The starting design is an antibody Fv against a LysM domain-containing protein from Colletotrichum. Residues are numbered sequentially along each chain.

Target: MAPPSSHHEQNRPLPRHPPPDMTTTTAAGAGATPSPIQDGMVANCVAFYLVRSGDGCWAISDAKGIALDDFYGWNPAVKTDCTGLQANVYVCVGVAFSK

Starting design: VH: QVQLVQSGAEVKKPGASVKVSCKASGYTFTSYWIHWVRQAPGQGLEWMGNIYHYTGYTNYAEKFKNRVTMTRDTSISTAYMELSRLRSDDTAVYYCARLRPLSPDIYWGQGTLVTVSS VL: DIVMTQSPLSLPVTPGEPASISCRSSQNFVDSEGIYALEWYLQKPGQSPQLLIYKVSNRASGVPDRFSGSGSGTDFTLKISRVEAEDVGVYYCFQHLRTPATFGQGTKVEIK

Structure prediction before any mutation:
Amino acid sequence: MAPPSSHHEQNRPLPRHPPPDMTTTTAAGAGATPSPIQDGMVANCVAFYLVRSGDGCWAISDAKGIALDDFYGWNPAVKTDCTGLQANVYVCVGVAFSK
Amino acid sequence: QVQLVQSGAEVKKPGASVKVSCKASGYTFTSYWIHWVRQAPGQGLEWMGNIYHYTGYTNYAEKFKNRVTMTRDTSISTAYMELSRLRSDDTAVYYCARLRPLSPDIYWGQGTLVTVSS
Amino acid sequence: DIVMTQSPLSLPVTPGEPASISCRSSQNFVDSEGIYALEWYLQKPGQSPQLLIYKVSNRASGVPDRFSGSGSGTDFTLKISRVEAEDVGVYYCFQHLRTPATFGQGTKVEIK
């Protein structure tokens, strides 16, 4: 049995939430943006992901079913080599489509 | 099915500007990067910069950043590259391309010859 | 800037024989996930470049299996197991995950 002092063991009877590591956050209500967000994120972002320590831009993009270069276009401060990706900051993983 | 069609060849004098267009067709949405690459006669390929078609965000190679402007018109799916203060060593074929990292989803325009001569 | 250096710059080959082109980068451009956005292009005379290899070793659709790519760190290689007449042109390596994106100088492959 996992040690009872584990945060996750003691807090896991019936989960009320999915495991957090790749959960997409959509805007709650129109126009709501979670905080904090990556600087320079596109204004029309509607889907957000809270970056975790150790995440990579390809892994995020692949898990979300988005092209890597779109991820970089929506989140320009991340840079195209992913050096600007910040843990514990939201990045954009979906935008409202152009009409 | 996806095509990038560029404007026709141009002849310019030193000191002038040129604006090359690149029309995309066969796309289902506006989220893509367009890259501009040039090739002087007998020389290799040289990356000039790119533009994210959706937002207009640009990255320029340092060599060109003071003379190049990349723009787009989303209503007609067209990207533009304008190079100012032309000199004879700007004579080249200018390509637009959709270059997706880590993906075979790659398309090149046919190229536009720009000749700079007095 | 990442400088991509190809060798040789000129490669005369006899049809049916193998060819190998080296591409060395001035610094390791691997991302934090162990991935290289390293591509190989062929530009045939009078044509736009065409993609041969992406992500170091993946052939683009329609590219014959005589083309293969390999490498890591700063050293990458394109191999042609048996050169055919249609393979004549200039080969470029290219990285475009780091800004500015950069090409190698090109390797001109000719039939001798």
């Amino acid at each position: 049995m996992a040690p009872p002092s584990s945060h996750h063991e003691q807090n896991r009877p019936l989960p009320r939430h999915p495991p957090p590591d790749m959960t997409t956050t959509t805007a709650a209500g129109a126009g709501a943006t979670p905080s904090p967000i990556q600087d320079g994120m596109v204004a029309n972002c509607v889907a957000f992901y809270l970056v975790r320590s150790g995440d990579g831009c390809w892994a995020i993009s692949d898990a979300k079913g988005i092209a890597l270069d779109d991820f970089y276009g929506w989140n320009p401060a991340v840079k195209t080599d992913c050096t600007g990706l910040q843990a514990n900051v939201y990045v954009c993983v979906g935008v409202a489509f152009s009409k | 099915q996806v095509q990038l069609v560029q404007s026709g060849a141009e002849v310019k004098k030193p000191g002038a500007s040129v604006k090359v267009s690149c029309k995309a067709s066969g796309y289902t949405f506006t989220s893509y990067w367009i890259h501009w690459v040039r090739q002087a006669p007998g020389q290799g390929l040289e990356w000039m910069g790119n533009i994210y078609h959706y937002t207009g965000y640009t990255n320029y190679a340092e060599k060109f950043k003071n003379r190049v402007t990349m723009t787009r018109d989303t209503s007609i799916s067209t990207a533009y590259m304008e190079l100012s203060r032309l000199r004879s060593d700007d004579t080249a074929v200018y390509y637009c391309a959709r270059l997706r990292p880590l993906s075979p989803d790659i398309y090149w325009g046919q190229g536009t010859l720009v000749t700079v001569s007095s | 800037d990442i400088v991509m250096t190809q060798s040789p710059l000129s490669l005369p080959v006899t049809p049916g024989e193998p060819a190998s082109i080296s591409c060395r980068s001035s610094q390791n451009f691997v991302d934090s996930e162990g991935i290289y956005a390293l591509e190989w292009y062929l530009q045939k005379p009078g044509q736009s470049p065409q993609l041969l290899i992406y992500k170091v070793s993946n052939r683009a659709s329609g590219v014959p299996d005589r083309f293969s790519g390999s490498g890591s760190g700063t050293d990458f290689t394109l191999k042609i197991s048996r050169v055919e007449a249609e393979d004549v042109g200039v080969y470029y390596c290219f990285q475009h995950l780091r800004t500015p994106a950069t090409f190698g100088q090109g390797t001109k492959v000719e039939i001798k």

The heavy chain covers the target's Asp69 to Pro76 stretch with Trp33, Tyr52 and Tyr57, while heavy Arg100 forms salt bridges with target Asp69 and Asp70. Light Glu33 hydrogen-bonds to the backbone of target Cys57, Trp58 and Ala59, and CDR-L3 meets target Thr80 and Asp81. All structures and binding outcomes here are computational predictions, not measurements.

## Variant 1: three loops

Heavy Thr30Tyr/Leu102Ala with light Arg98Gln is predicted to be harmful. No reliable pose emerges, so the new contacts are unknown. Heavy Thr30 has no steady contact, but alanine shortens heavy Leu102, which rests on target Trp58 and Leu68, and glutamine removes the charge pairing light Arg98 with target Asp81. Either loss could matter.

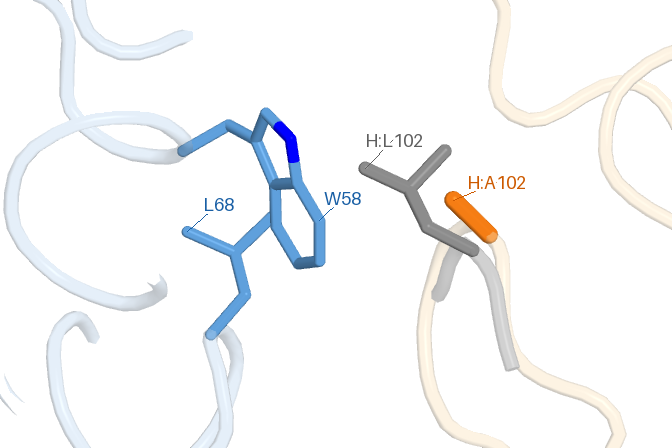
Heavy Leu102Ala is overlaid on the earlier pose near target Trp58 and Leu68, with the old side chain gray, the new one orange and target residues blue. These views use one predicted model apiece and draw its polar contacts as dashes; a bond that most other predictions lack is treated as absent in the text.

## Variant 2: CDR-H1

Predicted affinity falls sharply with heavy Ile34Met, and the complex cannot be modelled confidently. Ile34 has no steady target contact. This position usually points into the antibody core, so methionine may disturb the support for neighbouring heavy Trp33.

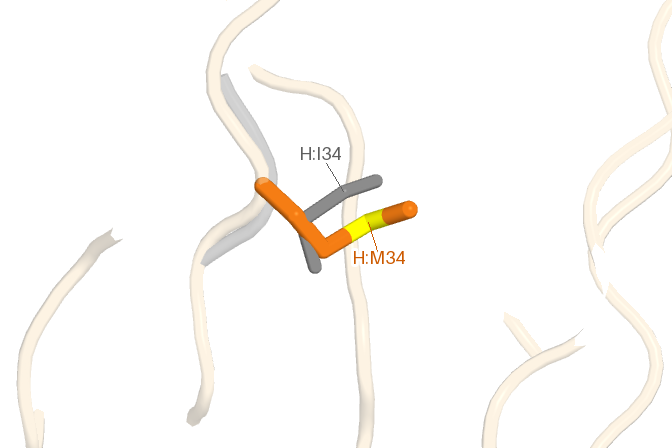
Heavy Ile34Met is overlaid on the earlier pose, with no target residue close enough to draw.

## Variant 3: CDR-H1 and CDR-H2

For heavy Ser31Arg/Tyr52Gln/Tyr54Arg, the predicted effect is strongly negative, with no dependable pose. Heavy Ser31 only grazes the target, but heavy Tyr52 hydrogen-bonds to target Asp70 and Trp74 and lies against Gly73 and Trp74. Heavy Tyr54 bonds to target Asn44 and the Ala96 backbone. Flexible polar side chains may substitute poorly for these rings, though no single mutation can be blamed.

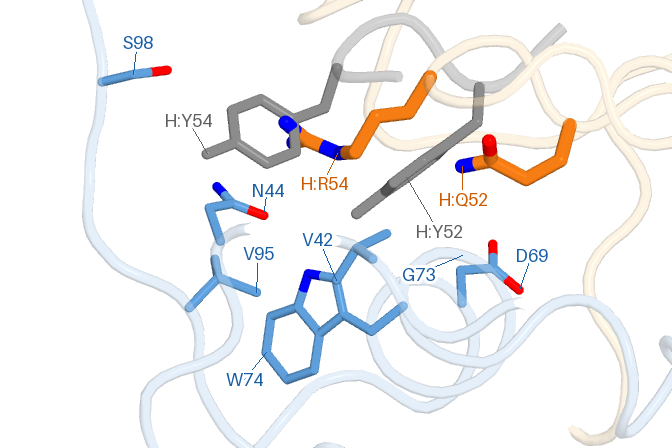
Heavy Tyr52Gln/Tyr54Arg is shown with target residues including Asn44, Gly73 and Trp74.

## Variant 4: CDR-L1 and CDR-L3

Light Glu33Arg/Arg98Tyr is predicted to be very harmful, leaving the pose uncertain. Light Glu33 meets the target backbone at the start of a helix, where exposed NH groups typically favor a negative charge. Arginine reverses that charge, while tyrosine at light 98 cannot form a salt bridge with target Asp81.

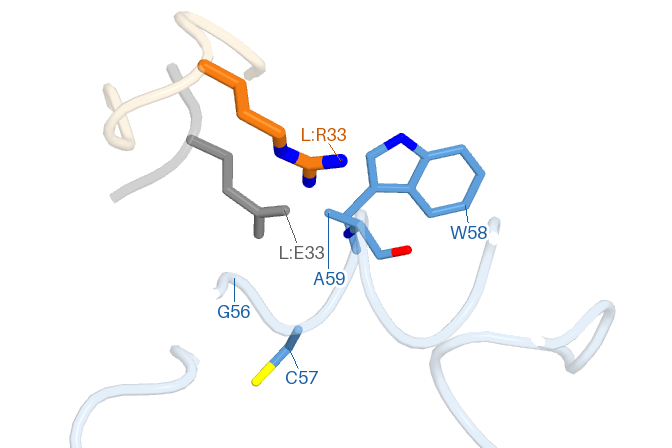
Light Glu33Arg is overlaid on the earlier pose beside target Gly56, Cys57, Trp58 and Ala59.

## Variant 5: CDR-H3 and the light chain

Heavy Pro101Phe with light Ile35Tyr/Leu97Phe raises predicted affinity and becomes the working design. Heavy Pro101 touches only target Asp69. Phenylalanine also reaches target Tyr72 and Thr80, and its backbone hydrogen-bonds to Asp69, plausibly using the NH that proline lacks. Light Tyr35 still lies against target Trp58, and light Phe97 keeps its backbone bonds to target Thr80 and Asp81.

The pose shifts: heavy Thr55 gains target Val42, heavy Leu102 leaves target Leu68, and light Thr99 loses its bond to target Thr80. Heavy Phe101 is an appealing explanation, but the three mutations share the credit.

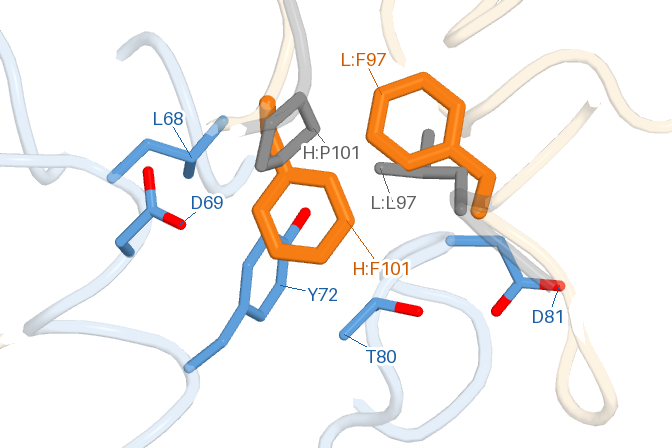
Heavy Pro101Phe and light Leu97Phe are shown near target Asp69, Tyr72, Thr80 and Asp81, with the old binder overlaid on the new pose.

## Variant 6: the base of CDR-H3

The predicted effect of heavy Leu99Val is positive, and it is carried forward. Both residues merely brush target Asp69, so the benefit is probably indirect. In the shifted pose, heavy Tyr52 presses against target Asp70 and heavy Leu102 regains target Leu68. Heavy Thr55 loses target Val42, and light Phe97 loses its backbone bond to target Asp81.

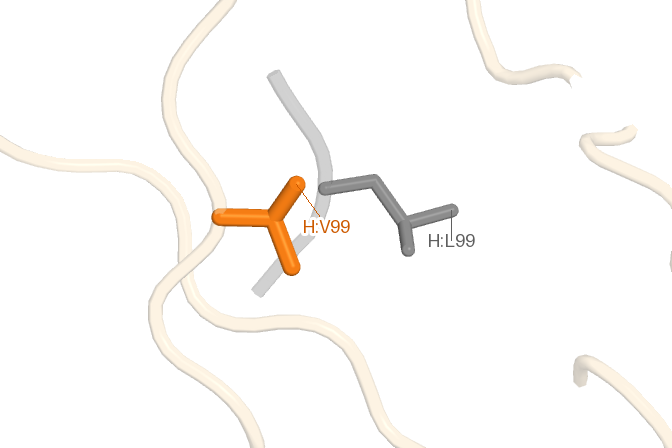
Heavy Leu99Val is shown, with no target residue near enough to draw.

## Variant 7: two light-chain loops

With light Gly34Phe/Phe97Leu, predicted affinity drops steeply and no trustworthy pose is found. Light Phe97 bonds to target Thr80 through its backbone, as leucine does in the starting design. Suspicion therefore leans toward light Gly34, which has no steady contact but may permit a loop shape that phenylalanine cannot.

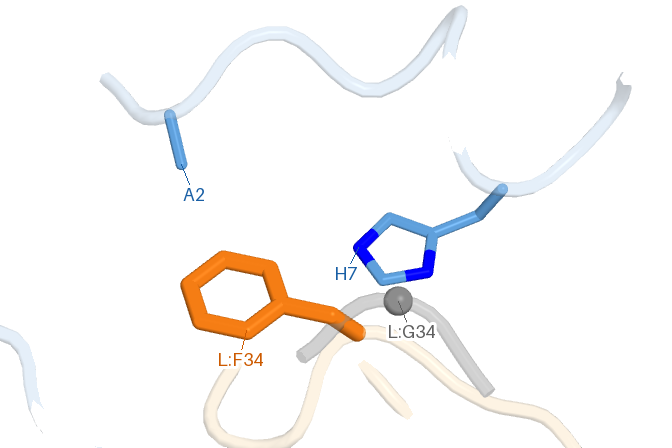
Light Gly34Phe is overlaid on the earlier pose near target Ala2 and His7.

## Variant 8: CDR-L1

Light Gly34Glu has a strongly negative predicted effect. Yet the glutamate adds hydrogen bonds to target Arg12 and the Trp58 backbone, lies against target Gly56, and comes with further contacts elsewhere. These gains do not explain the result. The loop may need glycine's flexibility, which would also fit the previous variant.

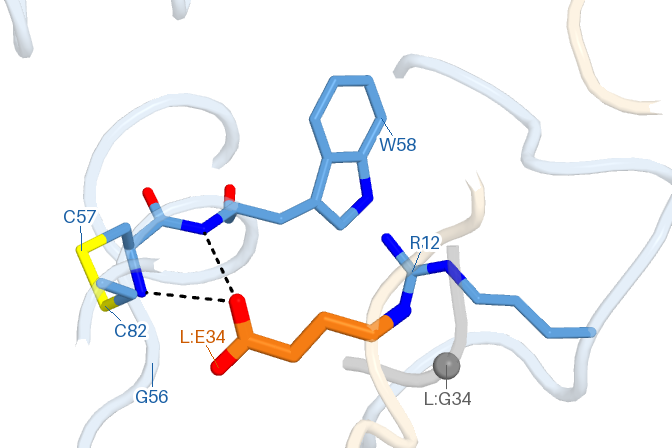
Light Gly34Glu is shown near target Arg12, Gly56 and Trp58, with the old binder overlaid on the new pose.

## Variant 9: CDR-H2 and CDR-L2

Heavy Tyr57Asn with light Ser57Ile/Asn58Gly is predicted to do substantial harm, and the pose is unresolved. Asparagine removes the heavy-chain ring resting on target Pro76, and isoleucine removes the hydroxyl of light Ser57, which bonds to target Asn11. Light Asn58 has no steady contact. Their separate effects are unknown.

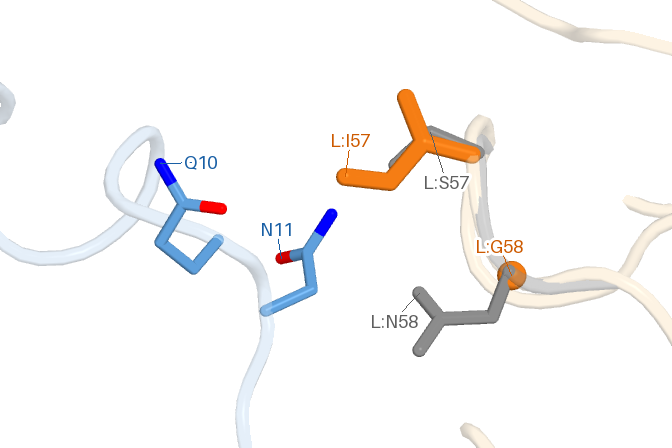
Light Ser57Ile/Asn58Gly is overlaid on the earlier pose near target Gln10 and Asn11.

## Variant 10: CDR-L1 and CDR-L3

Predicted affinity rises with light Ser32Arg/Arg98Lys, giving a new working design. Light Ser32 only skims target Asp81 and Cys82. Arginine hydrogen-bonds to the backbone of target Asp55 and Leu85, lies along Cys82 and Leu85, and forms a backbone-to-backbone bond with Asp81. Its long reach and hydrogen-bond donors suit such loop carbonyls.

Light Lys98 preserves the salt bridge to target Asp81. The pose also shifts, bringing heavy Tyr54 against target Asn44 and heavy Thr55 against target Val42. Neither mutation is tested alone.

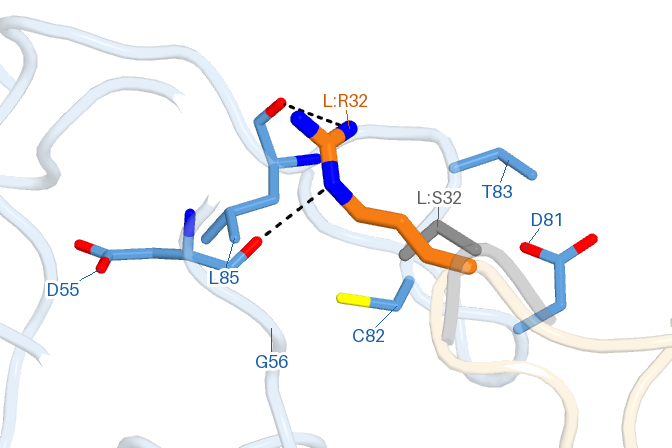
Light Ser32Arg is shown with target residues including Asp55, Asp81, Cys82 and Leu85.

## Variant 11: CDR-H3 and CDR-L1

Heavy Val99Asn with light Glu33Gln/Tyr35Gly lowers predicted affinity greatly, without a credible pose. Glutamine neutralizes light Glu33 at the target helix, glycine removes the light-chain ring against target Trp58, and asparagine makes the barely contacting heavy 99 polar. Any of these could contribute.

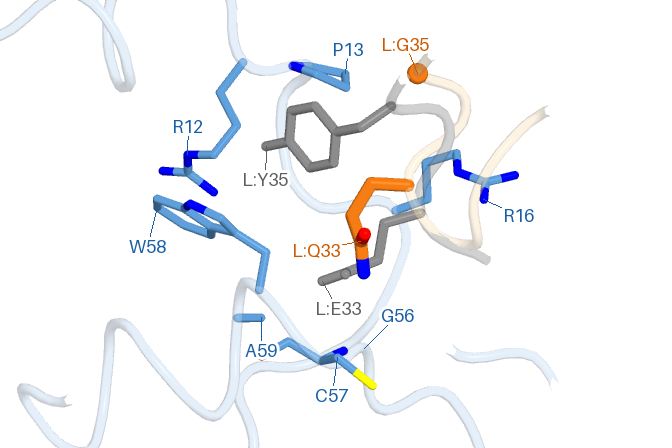
Light Glu33Gln/Tyr35Gly is overlaid on the earlier pose near target residues including Cys57, Trp58 and Ala59.

## Variant 12: CDR-L3

Light Phe97Asn is predicted to be helpful and joins the working design. Phenylalanine lies against target Asp81. Asparagine gives up that packing, keeps the backbone bond to target Thr80 and restores the backbone-to-backbone bond with Asp81. Main-chain placement seems to matter more here than side-chain bulk.

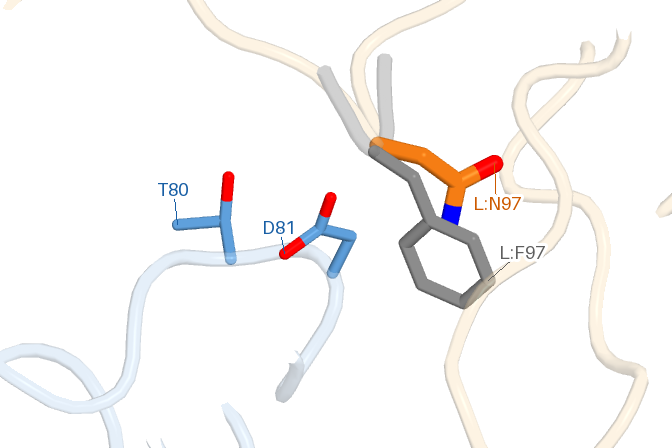
Light Phe97Asn is shown beside target Thr80 and Asp81.

## Variant 13: CDR-H1 and CDR-H2

Heavy Tyr27Phe/Tyr54Leu leaves predicted affinity essentially unchanged and is not kept. Heavy 27 has no steady contact either way. Heavy Tyr54 bonds to target Asn44 and Ala96 and lies against Val95 and Phe97, whereas leucine just grazes target Val42 and Trp74. Those tyrosine contacts appear dispensable, unless heavy Phe27 compensates.

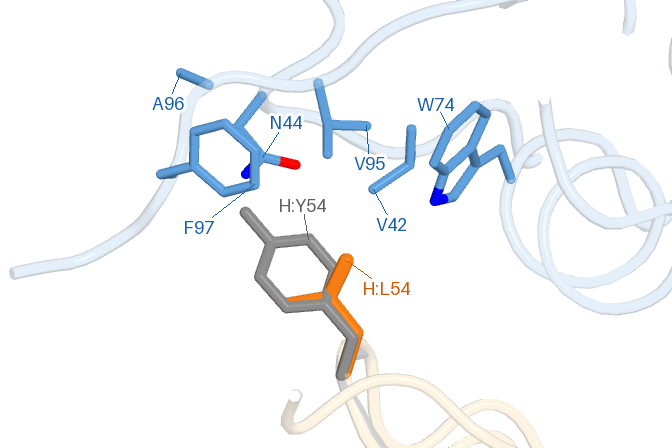
Heavy Tyr54Leu is shown among target Val42, Asn44, Trp74, Val95, Ala96 and Phe97.

## Variant 14: CDR-H2

Heavy Tyr57Phe is predicted to be harmless but offers no clear gain, so tyrosine stays. Both rings rest on target Pro76, suggesting that the hydroxyl adds little.

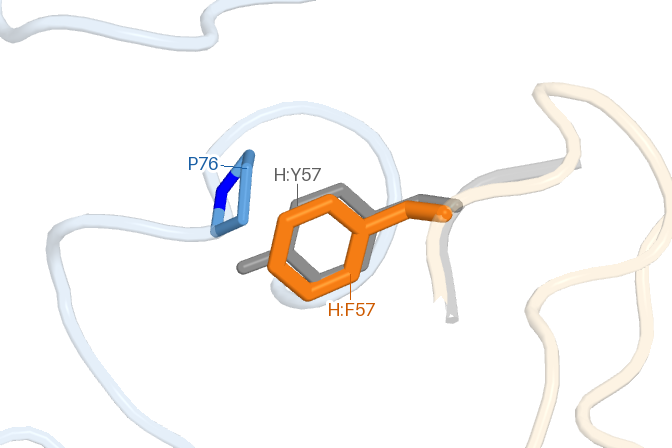
Heavy Tyr57Phe is shown beside target Pro76.

## Variant 15: CDR-H2 and CDR-L3

The predicted effect of heavy Tyr57Phe with light Thr99Lys is strongly negative, and no convincing pose forms. Since the heavy mutation is neutral alone, lysine is the likely cause. Light Thr99 has only a glancing contact with target Thr80, and a long, charged replacement may crowd that spot or distort the loop.

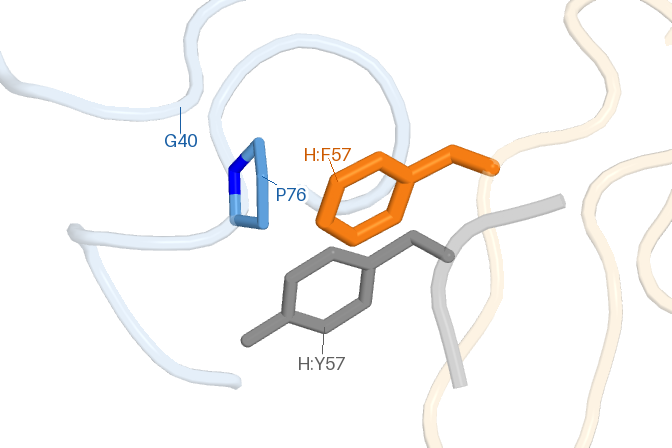
Heavy Tyr57Phe is shown near target Gly40 and Pro76.

## The resulting design

Variant 12 is the best overall, carrying heavy Leu99Val/Pro101Phe and light Ser32Arg/Ile35Tyr/Leu97Asn/Arg98Lys. Its predicted affinity is far above that of the start, and its interface is modelled with confidence.

Final design: VH: QVQLVQSGAEVKKPGASVKVSCKASGYTFTSYWIHWVRQAPGQGLEWMGNIYHYTGYTNYAEKFKNRVTMTRDTSISTAYMELSRLRSDDTAVYYCARVRFLSPDIYWGQGTLVTVSS VL: DIVMTQSPLSLPVTPGEPASISCRSSQNFVDREGYYALEWYLQKPGQSPQLLIYKVSNRASGVPDRFSGSGSGTDFTLKISRVEAEDVGVYYCFQHNKTPATFGQGTKVEIK

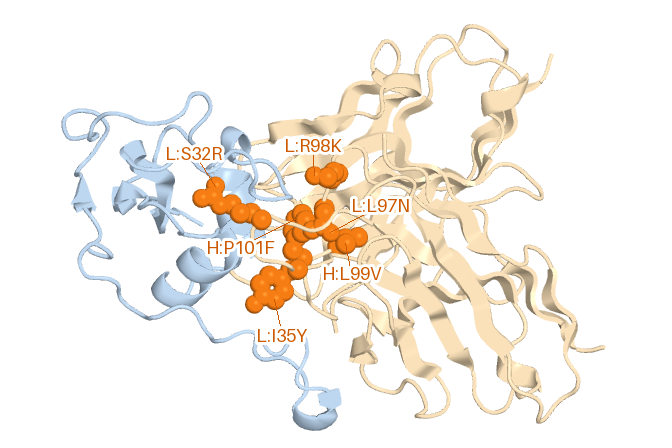
The final complex is shown with the target pale blue, the binder pale orange and side chains that differ from the start as orange spheres.

## What the target wants

Around target Asp69 to Pro76, the predictions favor aromatic residues at heavy 33, 52, 57 and 101, with heavy Arg100 pairing with Asp69 and valine over leucine at heavy 99. Heavy 57 accepts tyrosine or phenylalanine, and heavy 54 appears to tolerate leucine.

On the light chain, the favored designs place Glu33 against the backbone of target Cys57 to Ala59, Tyr35 on target Trp58, and Arg32 within reach of target Asp55 and Leu85. Target Thr80 and Asp81 are met by the backbone of light Asn97, and Asp81 also by a positive side chain at light 98. Several of these preferences rest on combined mutations or on residues never varied.

The predictions argue against methionine at heavy 34, replacing light Gly34, lysine at light 99, and combinations that remove the charge at light 33 or 98. Residues with little target contact can still matter greatly, and extra contacts alone do not ensure higher predicted affinity.